# A minibinder on a peroxiredoxin surface

A phenylalanine, set beside a proline in a loop, marks one end of this binding site on a peroxiredoxin from the PVC group of bacteria. Next to it runs a helix bearing methionines, a leucine and charged side chains, followed by the hydrophobic face of a strand. A 68-residue minibinder was edited against this surface. All structures and binding effects described here are model predictions, and none is an experimental finding.

Target sequence: MKVNIRHLLVIGAVTMTGLFQFGCTAQAGQQAVSDGVFVHISTGPEQPHKVLMGLKMAELMSEDHDVLVYMDVNGILDVLKDGPNLKKEPFGYSHDIIKELVSRGVPVYACPGCMKSFGKTKDDLLPGVQVAEKKGFFDFTRGRILTIDY

Starting binder: DDEFDYDYKLILKKFDGNKWVLVSVEKTDDPDIVKLYIYMNDDGKTFFFSEYFKKKTAKKIIEFLKNF

Folding the sequences together gives this model.
Amino acid sequence: MKVNIRHLLVIGAVTMTGLFQFGCTAQAGQQAVSDGVFVHISTGPEQPHKVLMGLKMAELMSEDHDVLVYMDVNGILDVLKDGPNLKKEPFGYSHDIIKELVSRGVPVYACPGCMKSFGKTKDDLLPGVQVAEKKGFFDFTRGRILTIDY
Amino acid sequence: DDEFDYDYKLILKKFDGNKWVLVSVEKTDDPDIVKLYIYMNDDGKTFFFSEYFKKKTAKKIIEFLKNF
């Protein structure tokens, strides 16, 4: 059955009566968006191709799925205010992709231990990039978590 | 022709030394949704995942992976 009601199934909120009966139809057309994608980037500015692959894949997959991007090890260097704006044709600029992810509400996390190792604090991060918290790893999606590493 | 007018097909195969990408697509009962299977190796690190995407999104991912 095709469902053309926008899934604007904003499960709106508030009336408790009958709501679950109507909510069931919302699921019919959206099976492809149920899982989340965890994009792990541990490479730094010395490997711009890998970094841009991870960032671009996260951007593309976030069109249809919940995504979390996690930077650790050298990857925290990719999300610093004063860090390089990586470029590789045809991927574009890393800071632009990070800005787009943030604007979509995609969590971009930096490993706190790794930041400390490099003498960095949250004030050194690009706008909207967050210091990683354990709860966010479990809460970014309700589905299975598929993993991609760069 | 539409890359998605079949039940299952390998649609991208790219090899360059120790780097490779394979992408297969599988039709679903929803004409706007496909399941992608992505196998990648980047300097000895391999992964596989499969997931449903809108055809529009799937086409963008496949086009991007041609530049792997």

The binder initially relied mostly on its fourth strand and the helix that follows. The strand placed Phe49 and Phe53 against the target's Met61, and made backbone hydrogen bonds from Tyr52 and Lys54 to the target's His65 and Asp64. In the helix, Thr57 also hydrogen-bonded to Asp64. Each candidate was made from, and compared with, the best design up to that point, called the parent sequence.

## Phe47Asp + Phe64His

The binder's Phe47, in the fourth strand, had no steady target contact. Its helical Phe64 lay against the target's Met53, Lys56, Met57, Leu60 and Phe91.

The candidate scored far below the parent sequence and had no reliable pose. A polar imidazole may have suited this largely nonpolar patch poorly, although the new charge at 47 could also have been responsible.

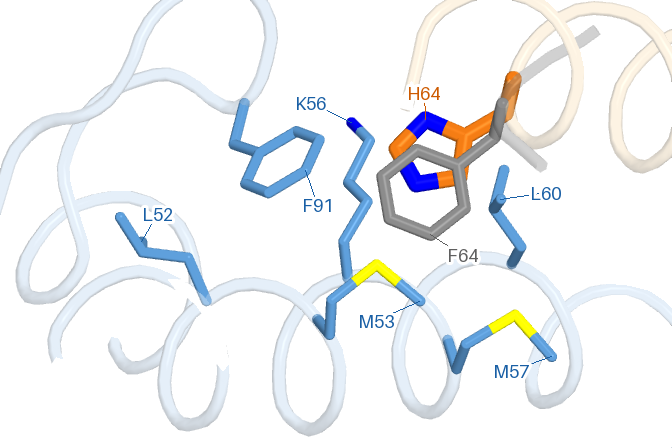
Phe64His overlaid on the parent pose near Met53, Leu60 and Phe91, with the old side chain gray, the new one orange and target residues blue. In every panel, a dashed line is a polar contact in that particular model; the description keeps to bonds found in a majority of the models.

## Ile38Gln + Asp43Asn + Glu51Ile

In the binder's third strand, Ile38 made no lasting contact, while the loop residue Asp43 formed a salt bridge with the target's Lys50. Glu51, in the fourth strand, touched the target's His65, Leu146 and like-charged Asp35, and paired with Arg144.

Together the edits were computed to be strongly unfavorable, and the binder could not be placed with confidence. Removing both salt-bridging carboxylates was one possible cause, and a polar residue disturbing the fold at 38 was another.

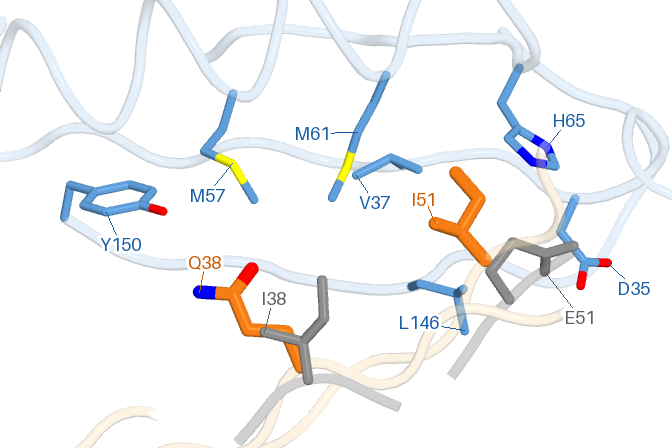
Glu51Ile and Ile38Gln overlaid on the parent pose, with the target's Asp35, Met61, His65 and Leu146.

## Asp42Asn + Ile61Glu

The binder's loop residue Asp42 only grazed the target's Lys50, and its helical Ile61 rested on the target's Leu60.

This pair fell far below the parent sequence, with no trustworthy complex. Burying a carboxylate against leucine costs hydration without supplying a polar partner, so Ile61Glu was the likelier cause, though it was not tested alone.

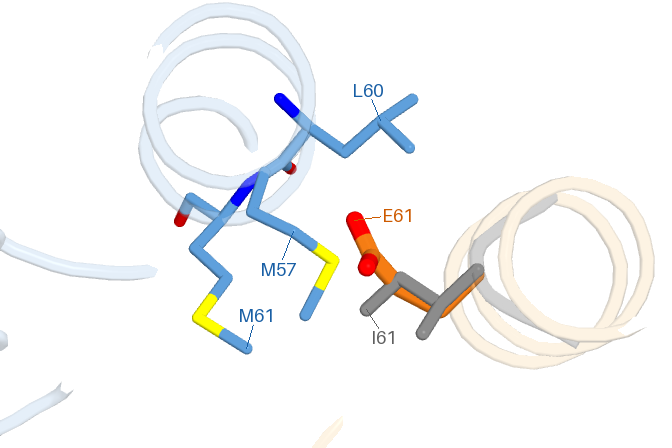
Ile61Glu overlaid on the parent pose beside the target's Met57, Leu60 and Met61.

## Lys45Tyr + Phe64Lys

Lys45, in a binder loop, lay against the target's Asp149. Phe64 still covered the patch between the target's helix and Phe91.

The computed effect was heavily unfavorable, and the pose became uncertain. A lysine at 64 would bring positive charge to nonpolar residues and to the target's Lys56. As with histidine, a polarity mismatch was plausible, but the accompanying edit prevented a firm assignment.

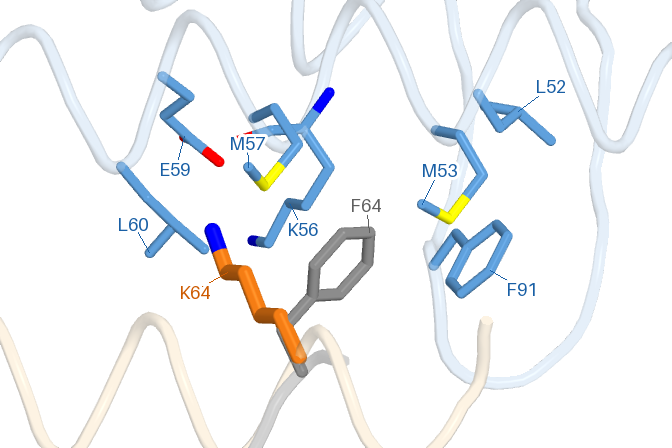
Phe64Lys overlaid on the parent pose among the target's Met53, Lys56, Leu60 and Phe91.

## Asp42Tyr + Phe47His + Phe64Leu + Phe68Ser

Of these binder residues, Asp42 brushed the target's Lys50, Phe47 had no steady partner, Phe64 filled the patch beside Phe91, and the terminal Phe68 touched Met53.

The candidate scored above the parent sequence, and all four edits were carried forward. Tyr42 leaned on Lys50, and His47 lightly touched the target's Ile148 and Asp149. Leu64 kept contact with Lys56, Leu60 and Phe91, while Ser68 met Phe91 and made a backbone hydrogen bond to the target's His49, which lost its bond to the binder's Lys19. Position 64 thus appeared to need nonpolar character more than an aromatic ring, although no single edit could be credited.

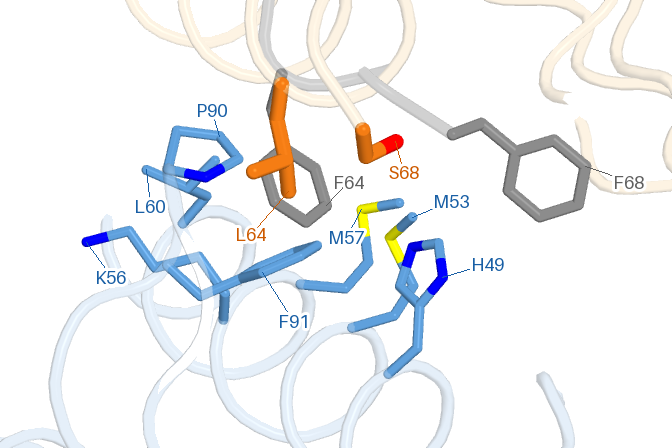
Phe64Leu and Phe68Ser with the target's His49, Met53, Leu60 and Phe91.

## Met40Leu + His47Phe + Ser68Phe

The binder's Met40, in the third strand, skimmed the target's Ile148 and Tyr150. His47 lightly met Ile148 and Asp149, and Ser68 engaged His49 and Phe91.

These edits were computed to be very unfavorable, leaving no dependable pose. A bulky terminus might have crowded the space by Phe91. However, both phenylalanines had been accommodated in the starting binder, so their new context or Met40Leu may have mattered.

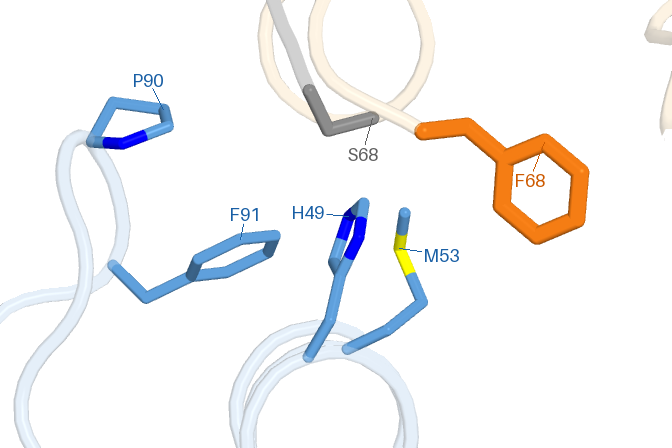
Ser68Phe overlaid on the parent pose near the target's His49, Met53, Pro90 and Phe91.

## Glu51Ile

The binder's Glu51 lay against the target's Asp35, His65 and Leu146, its charge close to that of Asp35.

Changed alone, it gave a candidate that scored far below the parent sequence and could not be confidently docked. Relieving the apparent repulsion was therefore no benefit. Glutamate may have suited this partly polar spot, perhaps through His65, but the contacts did not explain so large a loss.

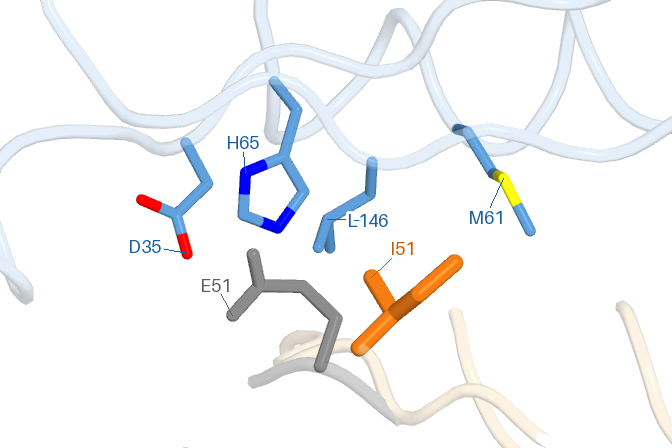
Glu51Ile overlaid on the parent pose beside the target's Asp35, His65 and Leu146.

## Lys54Asn + Lys60Arg + Ile61Leu + Asn67Val

At the end of the binder's fourth strand, Lys54 held the target's Asp64 through packing and a backbone hydrogen bond. In the helix, Lys60 touched Leu60 and formed a salt bridge with Glu63, Ile61 contacted Met57 and Leu60, and Asn67 just reached Pro90.

The set was computed to be sharply unfavorable, with no convincing binding mode. Arginine and leucine preserve charge and hydrophobicity, respectively, but change shape, which may matter along a closely fitted helix. The edits at 54 and 67 remained suspects too.

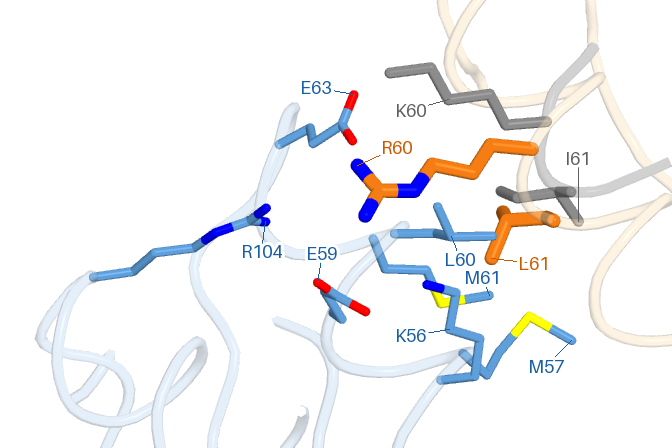
Ile61Leu and Lys60Arg overlaid on the parent pose, facing the target's Met57, Leu60 and Glu63.

## Lys9Arg + Lys45Gly + Asn67Lys

Lys9, in the binder's first strand, had no steady target contact. Lys45 now formed a salt bridge with the target's Asp149, and Asn67 grazed Pro90.

The combination scored above the parent sequence and replaced it. Arg9 and Gly45 had no lasting partners, but Lys67 settled on Pro90. The binder's Lys60 added packing against Glu63, and Tyr42 left Lys50. Lysine's long aliphatic stem may have covered the proline better, or glycine may have eased the loop. In either case, the Asp149 salt bridge was dispensable here.

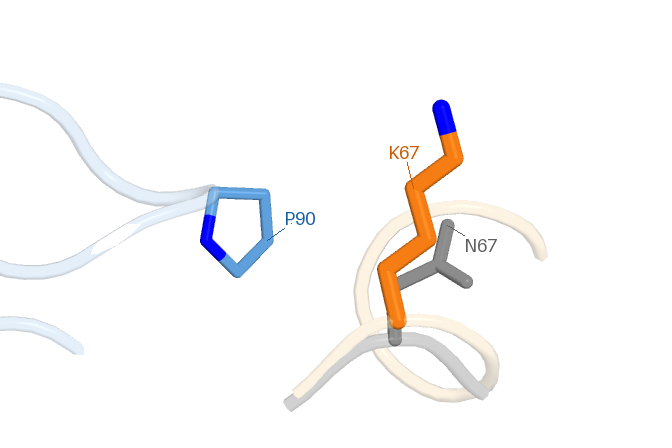
Asn67Lys beside the target's Pro90.

## Phe49Tyr + Lys56His + Ile61Leu

The binder's Phe49 sat among the target's Met61, Leu146 and Ile148. In the binder helix, Lys56 had no steady partner, and Ile61 touched Met57 and Leu60.

Far below the parent sequence was where this candidate scored, and its placement was unresolved. Tyrosine would push a hydroxyl into nonpolar surroundings. Yet Ile61Leu had also appeared in an earlier unfavorable set, so either edit might have contributed.

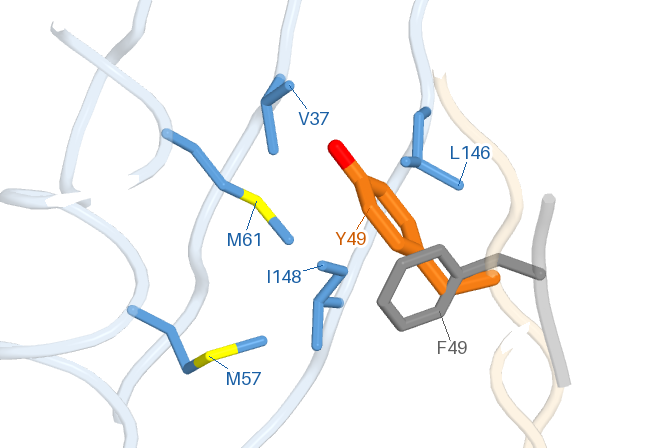
Phe49Tyr overlaid on the parent pose among the target's Met61, Leu146 and Ile148.

## Glu51Ile

In the updated parent sequence, the binder's Glu51 still touched the target's Asp35 and His65.

Isoleucine was again computed to be strongly unfavorable and yielded no credible pose. The repetition suggested a requirement of the position itself, which the intervening edits had not relaxed.

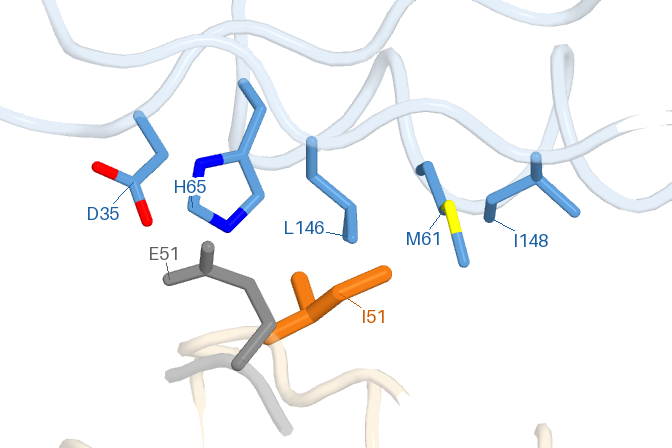
Glu51Ile overlaid on the parent pose near the target's Asp35, His65 and Leu146.

## Tyr42Asp

The binder's Tyr42 by now rested on the target's His49 and Met53. This edit restored the starting residue.

The reversion was computed to be favorable and was kept. Asp42 made no steady contact, but the pose shifted: the binder's Asp43 came against His49, and His47 left Asp149. A smaller side chain may have let the loop seat more comfortably, outweighing the lost aromatic packing.

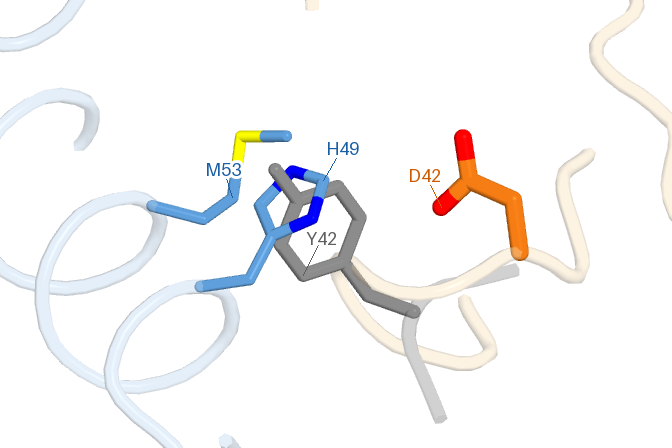
Tyr42Asp near the target's His49 and Met53.

## Tyr8Ile + Met40Phe

Tyr8, in a binder loop, made only glancing contact with the target's His7, as did Met40 with Met53.

The candidate scored far below the parent sequence, without a well-defined complex. Such faint contacts offered little explanation, though either edit could have upset the binder's own packing.

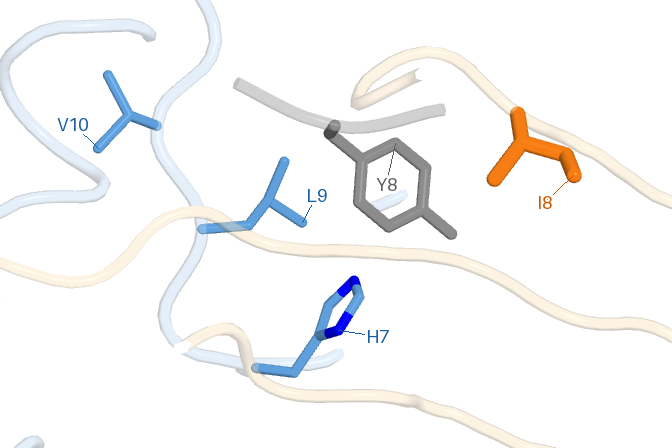
Tyr8Ile overlaid on the parent pose near the target's His7, Leu9 and Val10.

## Ser24Tyr + Phe48Tyr

Neither Ser24, in the binder's second strand, nor Phe48, in its fourth, touched the target steadily.

This pair scored above the parent sequence and was retained. Both tyrosines also stayed clear of the target, so contacts did not account for the gain. Tyrosine favors strands, and an indirect effect on the fold was possible.

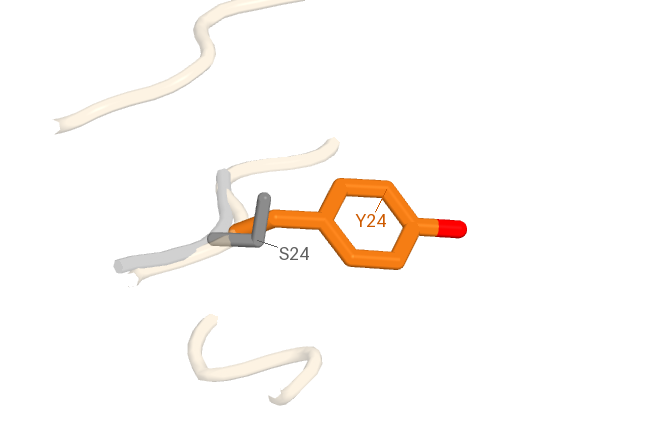
Ser24Tyr, with no target residue close enough to be drawn.

## Ile33Leu

The binder's Ile33, in the third strand, lay against the target's Val33.

Its isomer was computed to be highly unfavorable. Leu33 had no steady contact, and as the pose shifted, the binder's Leu64 lost Met57 and Ser68 lost Pro90. Isoleucine's branching close to the backbone may have supported both the strand and the binder's orientation.

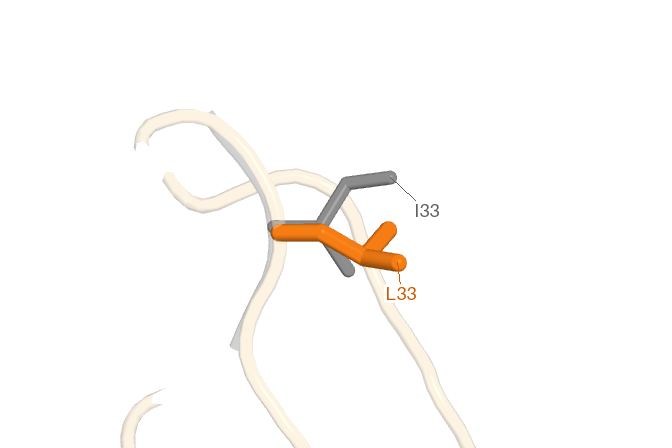
Ile33Leu with the old binder laid onto the new pose and no target residue near enough to draw.

## Asp43Ala + Gly44Ser + Glu51Gln

In the binder loop, Asp43 touched the target's His49, and Gly44 skimmed His49, Lys50, Met53 and Tyr150. Glu51 contacted Asp35, His65 and Leu146.

The candidate scored far below the parent sequence. It adopted a different pose, in which none of the new residues held a steady contact. Glutamine keeps glutamate's shape, hinting that the charge mattered, but the loop edits could equally have displaced the binder.

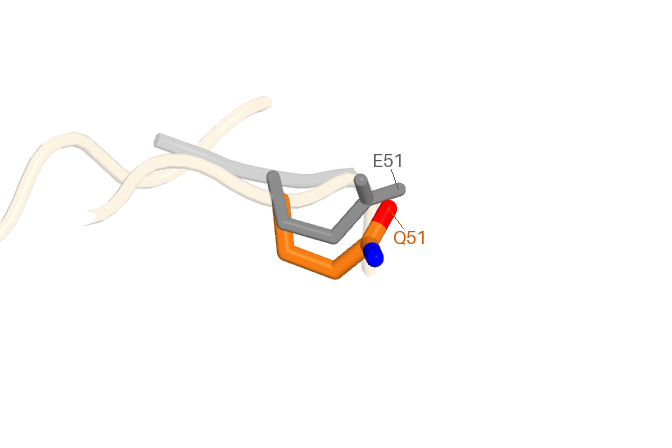
Glu51Gln with the old binder laid onto the new pose and no target residue within drawing range.

## Glu51Pro

The binder's Glu51 remained against Asp35, His65 and Leu146, next to the backbone hydrogen bond from Tyr52 to the target.

Proline was computed to be severely unfavorable, and no pose could be assigned with confidence. Like the other replacements, it removed the carboxylate. It also lacks a backbone amide hydrogen and may have distorted the strand.

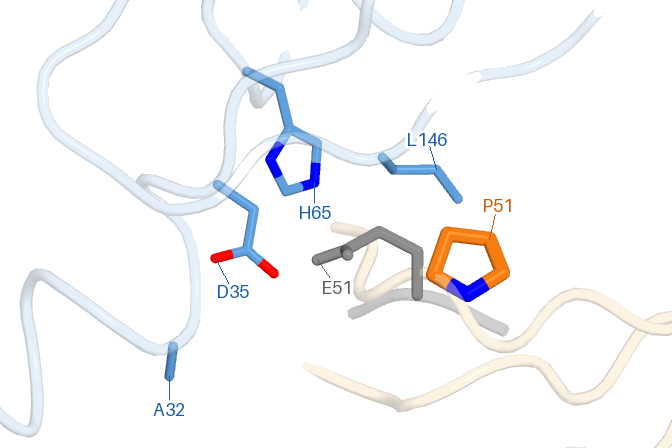
Glu51Pro overlaid on the parent pose near the target's Ala32, Asp35, His65 and Leu146.

## What the target favors

The best design was the Ser24Tyr + Phe48Tyr candidate, which also carried Lys9Arg, Lys45Gly, Phe47His, Phe64Leu, Asn67Lys and Phe68Ser. It scored far above the starting binder, with a confidently predicted interface.

Final binder: DDEFDYDYRLILKKFDGNKWVLVYVEKTDDPDIVKLYIYMNDDGGTHYFSEYFKKKTAKKIIELLKKS

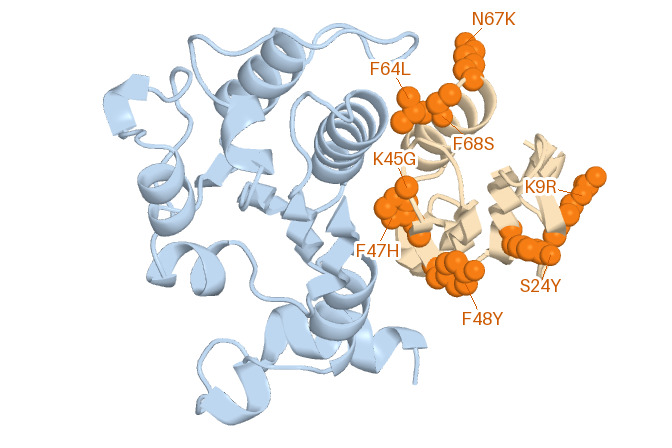
The final complex, with the target pale blue, the binder pale orange and side chains that differ from the start as orange spheres.

The predictions favored a nonpolar center: the binder's Phe49 and Phe53 over the target's Met61, Ile61 against Met57 and Leu60, and Leu64 reaching Phe91. Polar anchors bordered it, with backbone bonds from Tyr52 and Lys54, a hydrogen bond from Thr57 to Asp64, and a salt bridge from Lys60 to Glu63. At the edges, the best design placed His47 on Ile148 and Tyr150, and Lys67 and a small Ser68 by Pro90, although these edits were never isolated.

Single edits gave the firmest guidance, favoring glutamate at binder position 51 despite the nearby Asp35, isoleucine over leucine at 33, and aspartate over tyrosine at 42. Combined edits argued, less directly, against polar or charged groups at 49, 61 and 64, and against assuming that leucine could stand in for isoleucine at 61.